Engineer: The target is RaiA, a bacterial ribosome-associated translation inhibitor: MEVLIEGKDFIITDDVRNHINEKLSKLSFAEDKVTKIHFFISTTPISTTLCEIDVFVDHTKVFAQHEHNDWKIAITDAINKAHDLIIKERKKKKTSKLREARKKRQ

The starting design is a 63-residue minibinder: PDLEKVRDSDPKLVRTMLSFLERKGMMDAIVEKAERNSVTVRAGDKRYRFTFENGIVFLNRLN

The two are predicted to dock like this:
């Protein structure tokens, strides 16, 4: 699994790195299904923080984002949204496997 | 980039850096500094620092 955190007009300090490490280390989803996670963290023209997350799960991509004046909240809430979407994609994959198995019998 | 300059850098750091550079069309970027857990490159007038910690690559644009 590849994880890249990219800052644009946002400096990734030690505090930012520690926060991301803490939040990612607590996520308990199937890592063997996630191939890449890419964060884009930026400061907006109105001085809020925007955190955008692309998560690549098998052959699909889910996208989550959150904007907040507190960078910790922007990152935490974007991660939580991304996690919820990964759970949804895992459920979709189970359903697709069942449909493919039924087609094979037909 | 010159892969000999990053031969002592962590393979995950290098792989992630190369993936980023390829996606941005910056495979001609010049390696300015390379350490086990840090690589700095220049692409045109832009400088990027990739750092590696606990399986995560962090990217800062320096200018």
């Amino acid at each position: 699994m590849e994880v890249l955190i990219e800052g644009k007009d946002f400096i990734i300090t030690d505090d930012v790195r520690n926060h991301i490490n803490e939040k990612l280390s607590k996520l308990s989803f199937a890592e063997d299904k996630v191939t890449k996670i890419h964060f884009f963290i930026s400061t907006t023209p109105i001085s809020t923080t925007l955190c955008e997350i692309d998560v690549f799960v098998d052959h699909t991509k889910v996208f989550a984002q959150h904007e907040h004046n507190d960078w910790k909240i922007a990152i935490t809430d974007a991660i939580n949204k991304a996690h919820d979407l990964i759970i949804k994609e895992r459920k979709k994959k189970k359903t697709s496997k069942l449909r493919e198995a039924r087609k094979k019998r037909q | 980039p010159d892969l000999e300059k990053v031969r002592d850098s962590d393979p995950k750091l290098v792989r992630t850096m190369l993936s980023f550079l390829e996606r941005k069309g910056m495979m001609d970027a010049i390696v300015e500094k390379a350490e086990r857990n840090s690589v700095t490159v220049r692409a045109g007038d832009k400088r990027y620092r990739f750092t590696f910690e606990n399986g995560i690559v962090f990217l800062n644009r320096l200018n």

How does it sit on the target?

Analyst: Every structure and binding effect here is computed, not measured. The binder's fourth strand pairs with a target strand, with binder Val57 and Leu59 making backbone hydrogen bonds and Ile56, Phe58 and Asn60 packing alongside. From the binder's first helix, Thr16 and Phe20 rest on target Leu4, while Glu53 on its third strand forms a salt bridge with target Arg17.

Engineer: The first round combines R23L and L59M. Binder Arg23, on the first helix, sits near the like charge of target Lys36. Binder Leu59 pairs with the backbone of target Ile5 and Gly7 and leans on Glu6. Would you expect these mutations to help?

Analyst: No, they are predicted to hinder engagement. The variant has no reliable placement on the target, so its contacts offer no explanation, and neither mutation can be singled out.

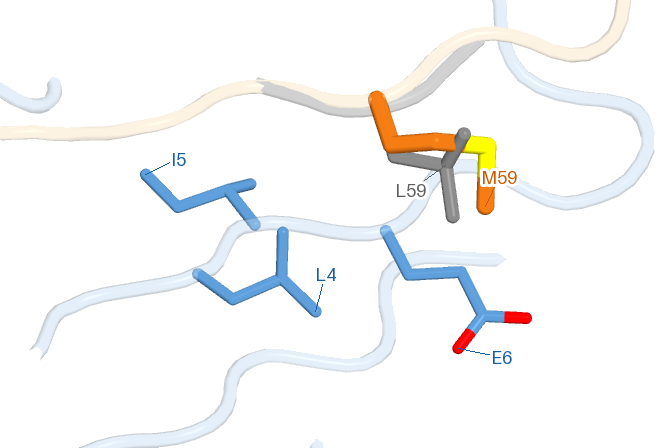
L59M near target Leu4, Ile5 and Glu6, with the old side chain gray, the new one orange and target residues blue. Only one of the repeated predictions is pictured each time, with dashes for its possible hydrogen bonds; a bond that most other predictions lack is treated as absent in the text.

Engineer: R23V puts a small hydrophobic side chain in place of the binder arginine near target Lys36. What is the consequence for binding?

Analyst: Reduced binding is predicted. Val23 makes no lasting contact with the target. Removing a like charge might seem helpful, but the arginine may offer longer-range attraction to the target's acidic residues, or suit the helix better.

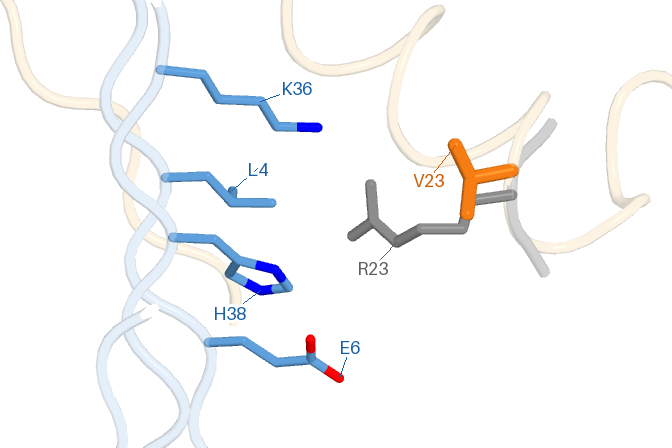
R23V with target Leu4, Glu6, Lys36 and His38.

Engineer: Next come V57Y and L59N on the binder's pairing strand. Val57 bonds to the backbone of target Val3 and Ile5 and touches Leu4; Leu59 bonds to target Ile5 and Gly7 and touches Glu6. Is this variant predicted to be the better binder?

Analyst: No, predicted worse, with no dependable binding geometry. A bulky ring at 57 could crowd the interface, and asparagine is a poor strand former, but their effects cannot be separated.

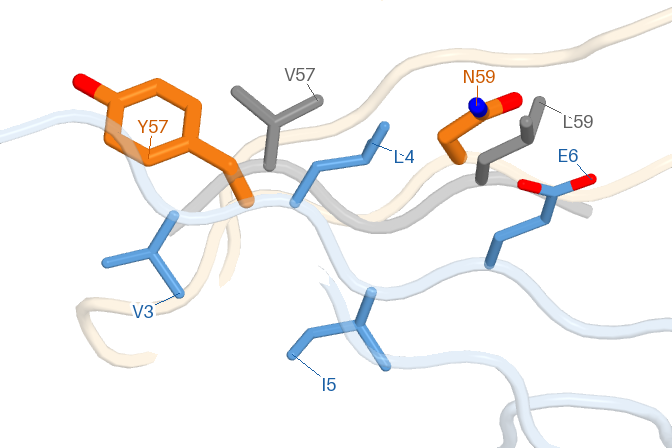
V57Y and L59N, laid onto the earlier design's pose, with target Val3, Leu4, Ile5 and Glu6.

Engineer: V57G comes with F58Y. Binder Val57 lies against target Leu4, and its neighbour Phe58 sits among target Ile5, Ile12, Arg17 and Ile20. Is this variant worse at binding than the running best?

Analyst: Yes, predicted far worse, and how it would dock is unclear. Glycine removes a packing side chain and loosens a strand, while tyrosine brings a hydroxyl to a mostly hydrophobic patch. Either could be responsible.

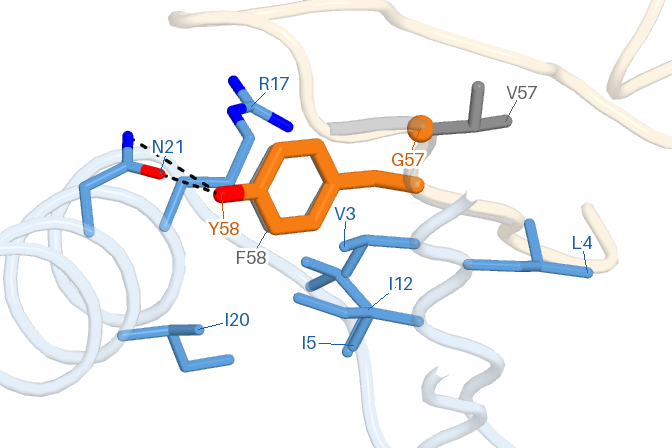
V57G and F58Y with target Leu4, Ile5, Ile12, Arg17 and Ile20.

Engineer: Ser19, on the binder's first helix, only grazes target Glu2 and Lys36. Would you expect S19T to help?

Analyst: No, it is expected to hinder engagement. Thr19 skims the same residues, and binder Arg23 is no longer close to target Lys36. Those contacts don't explain the loss, though threonine's branching next to the backbone may sit poorly in a helix.

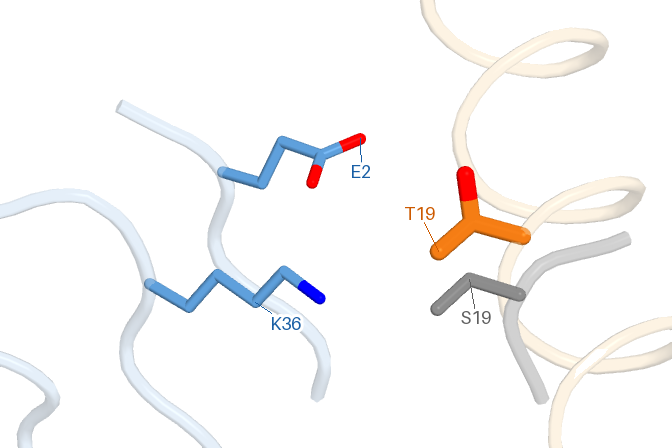
S19T with target Glu2 and Lys36.

Engineer: F58I changes just the binder ring lying against target Ile5, Ile12, Arg17 and Ile20. Summarise the binding consequence.

Analyst: Greatly reduced binding is predicted, and no convincing complex emerges. Isoleucine is hydrophobic too, so this patch probably needs the reach and flat shape of phenylalanine as well.

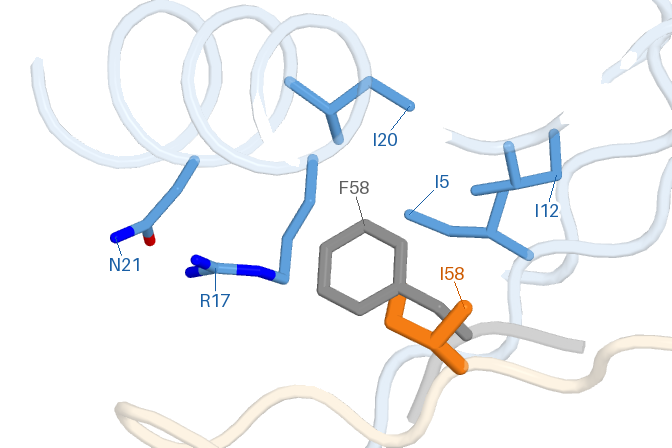
F58I with target Ile5, Ile12, Arg17, Ile20 and Asn21.

Engineer: R23Y replaces the binder arginine near target Lys36 with an aromatic residue. Is that predicted to be the better binder?

Analyst: No, predicted worse, and its position on the target is uncertain. Both a small and a large uncharged replacement fall short, which suggests that arginine's charge is useful, although no specific contact shows how.

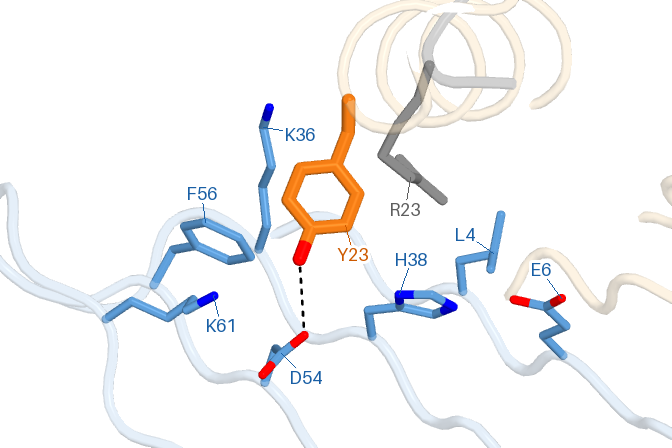
R23Y with nearby target residues including Leu4, Glu6, Lys36 and His38.

Engineer: F58L and L59A shrink two binder strand residues: Phe58, which meets target Ile5, Ile12, Arg17 and Ile20, and Leu59, which rests on target Glu6. Is this worse than the running best?

Analyst: Yes, predicted binding is far worse, with no trustworthy arrangement to inspect. Lost packing on both faces of the strand is plausible, but each mutation's share is unknown. The starting design remains the running best.

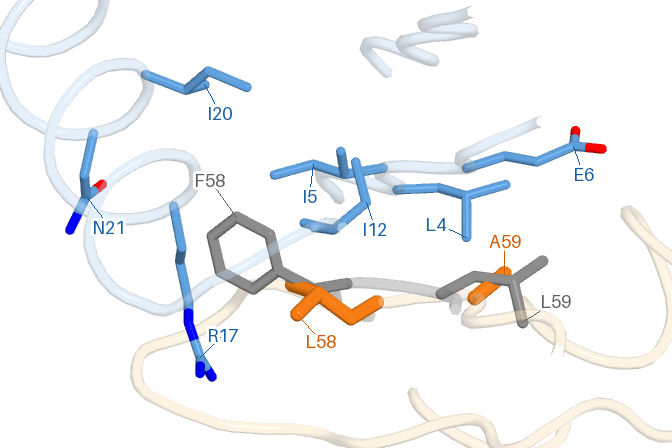
F58L and L59A with target Ile5, Glu6, Ile12, Arg17 and Ile20.

Engineer: E53Q neutralises the glutamate on the binder's third strand that forms the salt bridge with target Arg17. Would you expect it to help?

Analyst: Yes, it is predicted to help greatly, and it joins the running best. Gln53 trades the salt bridge for a hydrogen bond to target Asn18. An amide can both donate and accept hydrogen bonds, and costs less to take out of water than a carboxylate, which may suit this face of the target helix.

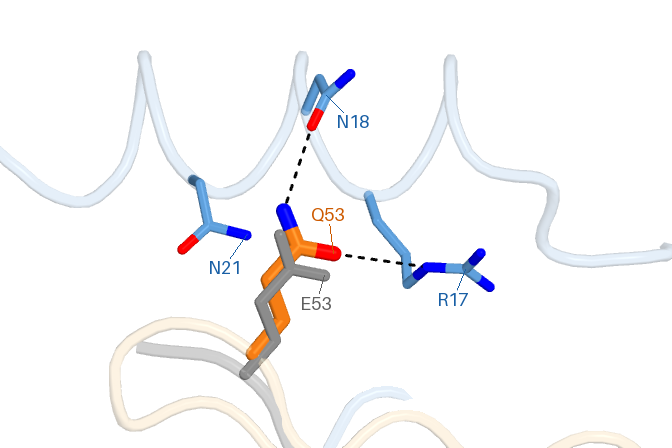
E53Q with target Arg17, Asn18 and Asn21.

Engineer: With E53Q carried forward, N54H alters a binder loop residue that only brushes target Asn21. What does that do to binding?

Analyst: Predicted binding falls sharply. His54 does settle against target Asn21, so the contacts don't account for the drop. Asparagine readily adopts unusual turn conformations, and the loop may depend on that.

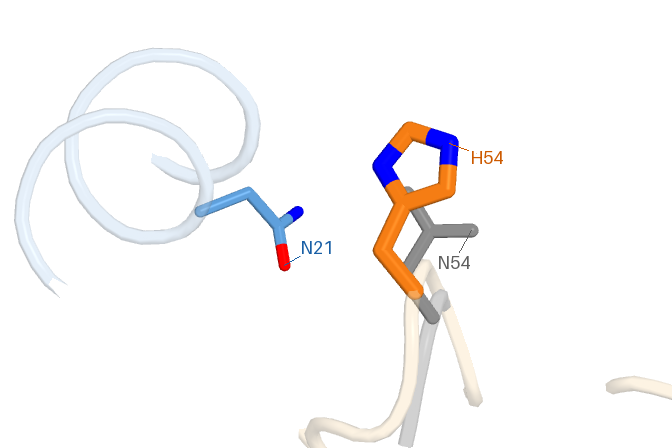
N54H with target Asn21.

Engineer: F58Y now comes alone, adding a hydroxyl to the binder ring among target Ile5, Ile12, Arg17 and Ile20. Is it predicted to bind better?

Analyst: No, predicted far worse, without a well-defined docking position. The hydroxyl is the only difference, so it probably lacks either room or a hydrogen-bond partner there.

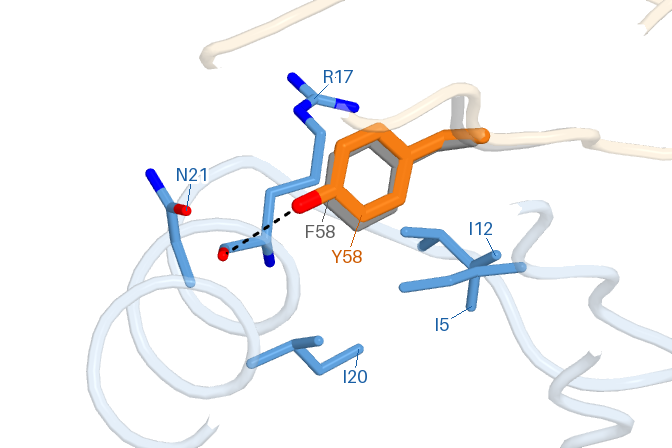
F58Y with target Ile5, Ile12, Arg17, Ile20 and Asn21.

Engineer: L59I swaps in an isomer where binder Leu59 pairs with target Ile5 and Gly7 and contacts Glu6. Is it worse than the running best?

Analyst: Yes, far worse in predicted binding. Ile59 pairs instead with target Val3 and Ile5 and lies against Glu2 and Leu4, so the strand has slipped by two residues. Binder Arg23 gains a salt bridge to target Glu2, and binder Phe58 reaches target Asn21. However, binder Thr16 loses target Leu4, and binder Ile56 loses target Ile5 and Asn21. Branching next to the backbone may fit the original alignment badly.

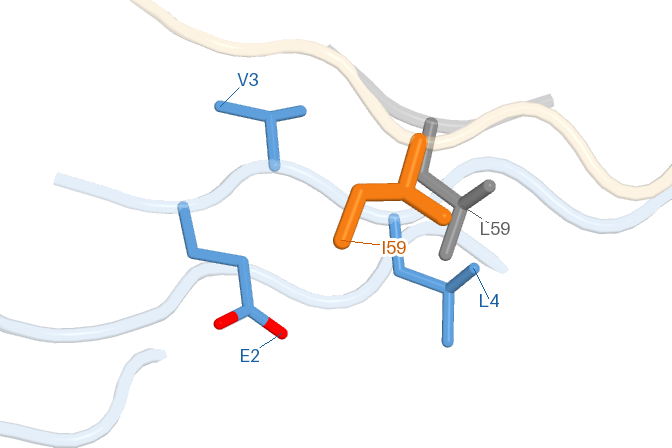
L59I, with the old binder laid onto the new pose, beside target Glu2, Val3 and Leu4.

Engineer: R23A comes with N54M. In the running best, binder Arg23 lightly touches target Leu4 and His38, and binder Asn54 just reaches target Asn21. Should the pair help?

Analyst: No, it is predicted to hinder engagement severely, leaving the bound arrangement unresolved. Neither mutation is isolated, but the result fits earlier signs that both original residues matter more than their slight contacts suggest.

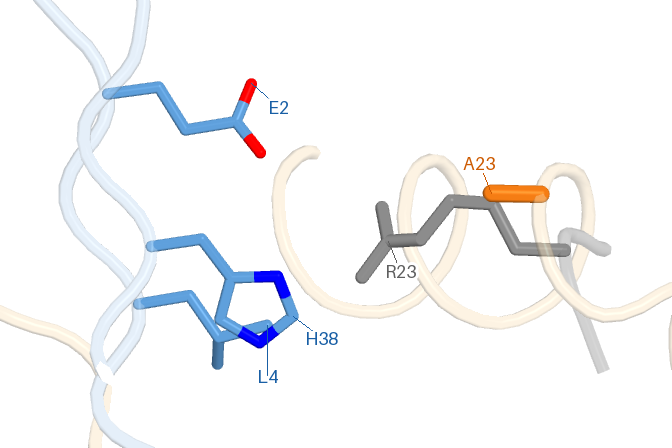
R23A with target Glu2, Leu4 and His38.

Engineer: Ile56, on the binder's fourth strand, currently contacts target Val3, Ile5 and Asn21. Summarise the consequence of I56L.

Analyst: Enhanced binding is predicted, and I56L is carried forward with E53Q. Leu56 keeps those contacts and also reaches target Leu24, which isoleucine touches in the starting design but not after E53Q. Leucine branches farther from the backbone, which may better fill the space between the target's strand and helix.

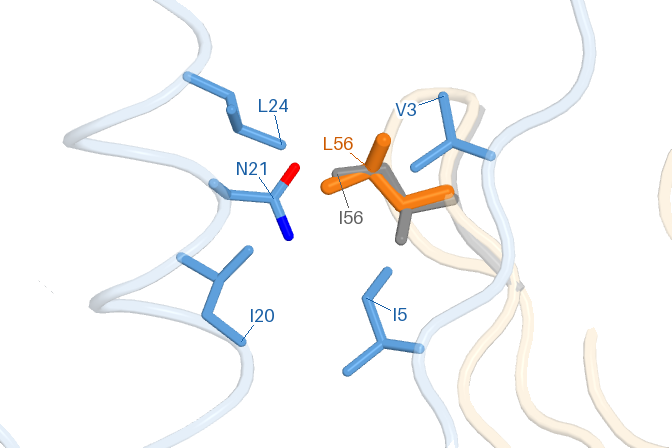
I56L with target Val3, Ile5, Ile20, Asn21 and Leu24.

Engineer: With Leu56 in place, binder Phe58 still sits among target Ile5, Ile12, Arg17 and Ile20. Is F58Y predicted to be the better binder here?

Analyst: No, predicted far worse, and it cannot be placed with confidence. The change at 56 apparently does not make the patch hospitable to a hydroxyl.

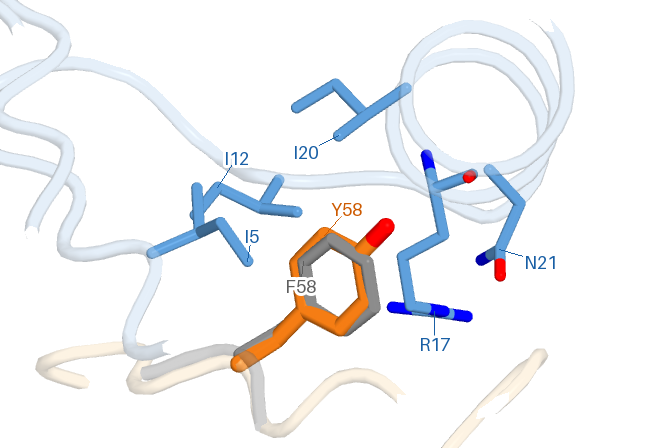
F58Y, laid onto the earlier design's pose, with target Ile5, Ile12, Arg17, Ile20 and Asn21.

Engineer: T16I and S19K both change the binder's first helix, where Thr16 rests on target Glu2 and Leu4, and Ser19 hardly reaches target Glu2. Is this variant worse than the running best?

Analyst: No, it's predicted to bind better, and both mutations are kept. Ile16 retains threonine's contacts, while binder Lys19 and Arg15 each gain a salt bridge with target Glu2. Charge pairing and a more hydrophobic surface against target Leu4 could both contribute, but neither mutation can take sole credit.

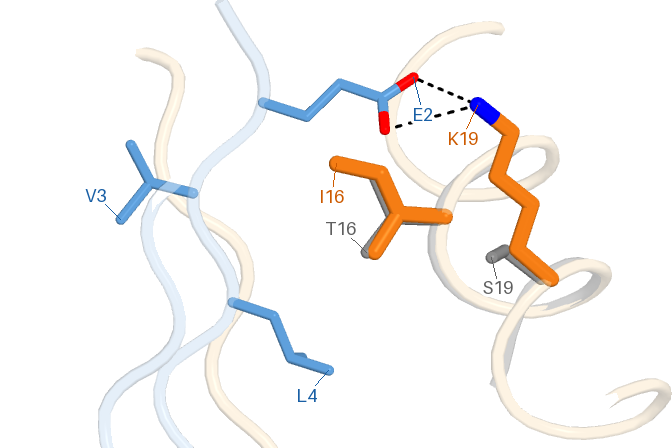
T16I and S19K with target Glu2, Val3 and Leu4.

Engineer: L59M, on its own, replaces the binder leucine that pairs with target Ile5 and Gly7 and leans on Glu6. Would you expect it to help?

Analyst: No, predicted engagement is about the same, so the running best keeps leucine. Met59 preserves the backbone bonds and the contact with target Glu6. Like leucine, it is unbranched next to the backbone, which may be why it is tolerated. That casts suspicion on R23L in the first round, although the background differs.

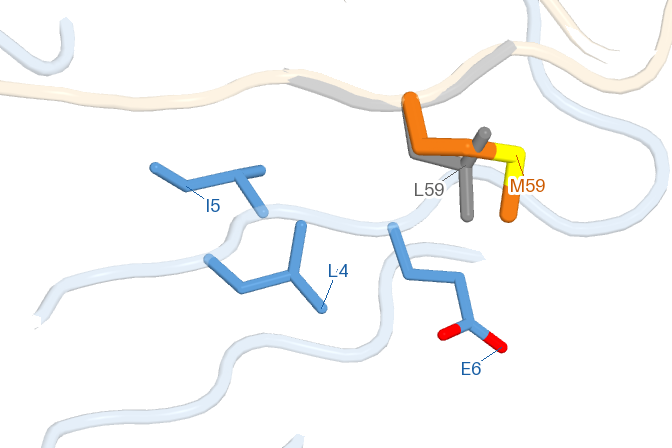
L59M with target Leu4, Ile5 and Glu6.

Engineer: Which design is best overall?

Analyst: The one carrying T16I, S19K, E53Q and I56L: PDLEKVRDSDPKLVRIMLKFLERKGMMDAIVEKAERNSVTVRAGDKRYRFTFQNGLVFLNRLN

It is predicted to bind far better than the start, with a confidently modelled interface. Here binder Gln53 hydrogen-bonds to both target Arg17 and Asn18, binder Thr51 lies against target Arg17, and binder Lys12 bonds to the backbone of target Met1.

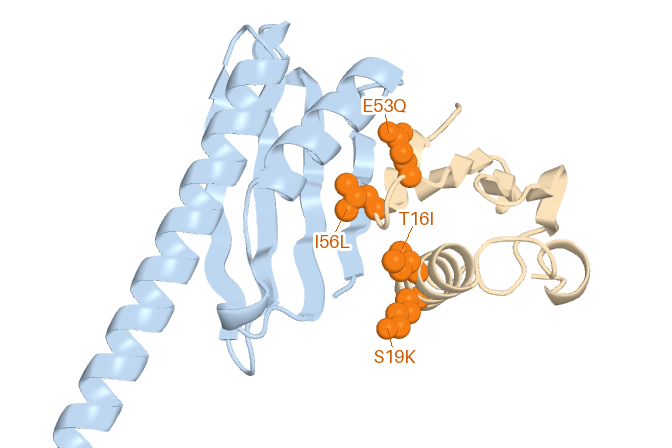
The final complex, with the target pale blue, the binder pale orange and side chains that differ from the start as orange spheres.

Engineer: So what does this target want from a binder?

Analyst: The predictions favor a strand whose positions 57 and 59 pair with the backbone of target Val3, Ile5 and Gly7. Along that binder strand, they favor leucine at 56 and phenylalanine at 58 for the hydrophobic surface between the target's strand and helix, with leucine or methionine at 59. Binder Val57 stays against target Leu4, and binder Asn60 against target Ile12. Around that core, they favor a neutral amide at 53, asparagine at 54, arginine at 23, and the combination of hydrophobic Ile16 and positive Lys19 near target Leu4 and Glu2.

They disfavor tyrosine or isoleucine at 58, isoleucine at 59, threonine at 19, histidine at 54 and the uncharged replacements tried at 23. Even a close chemical relative, or a change at a lightly contacting position, can cost much of the predicted binding.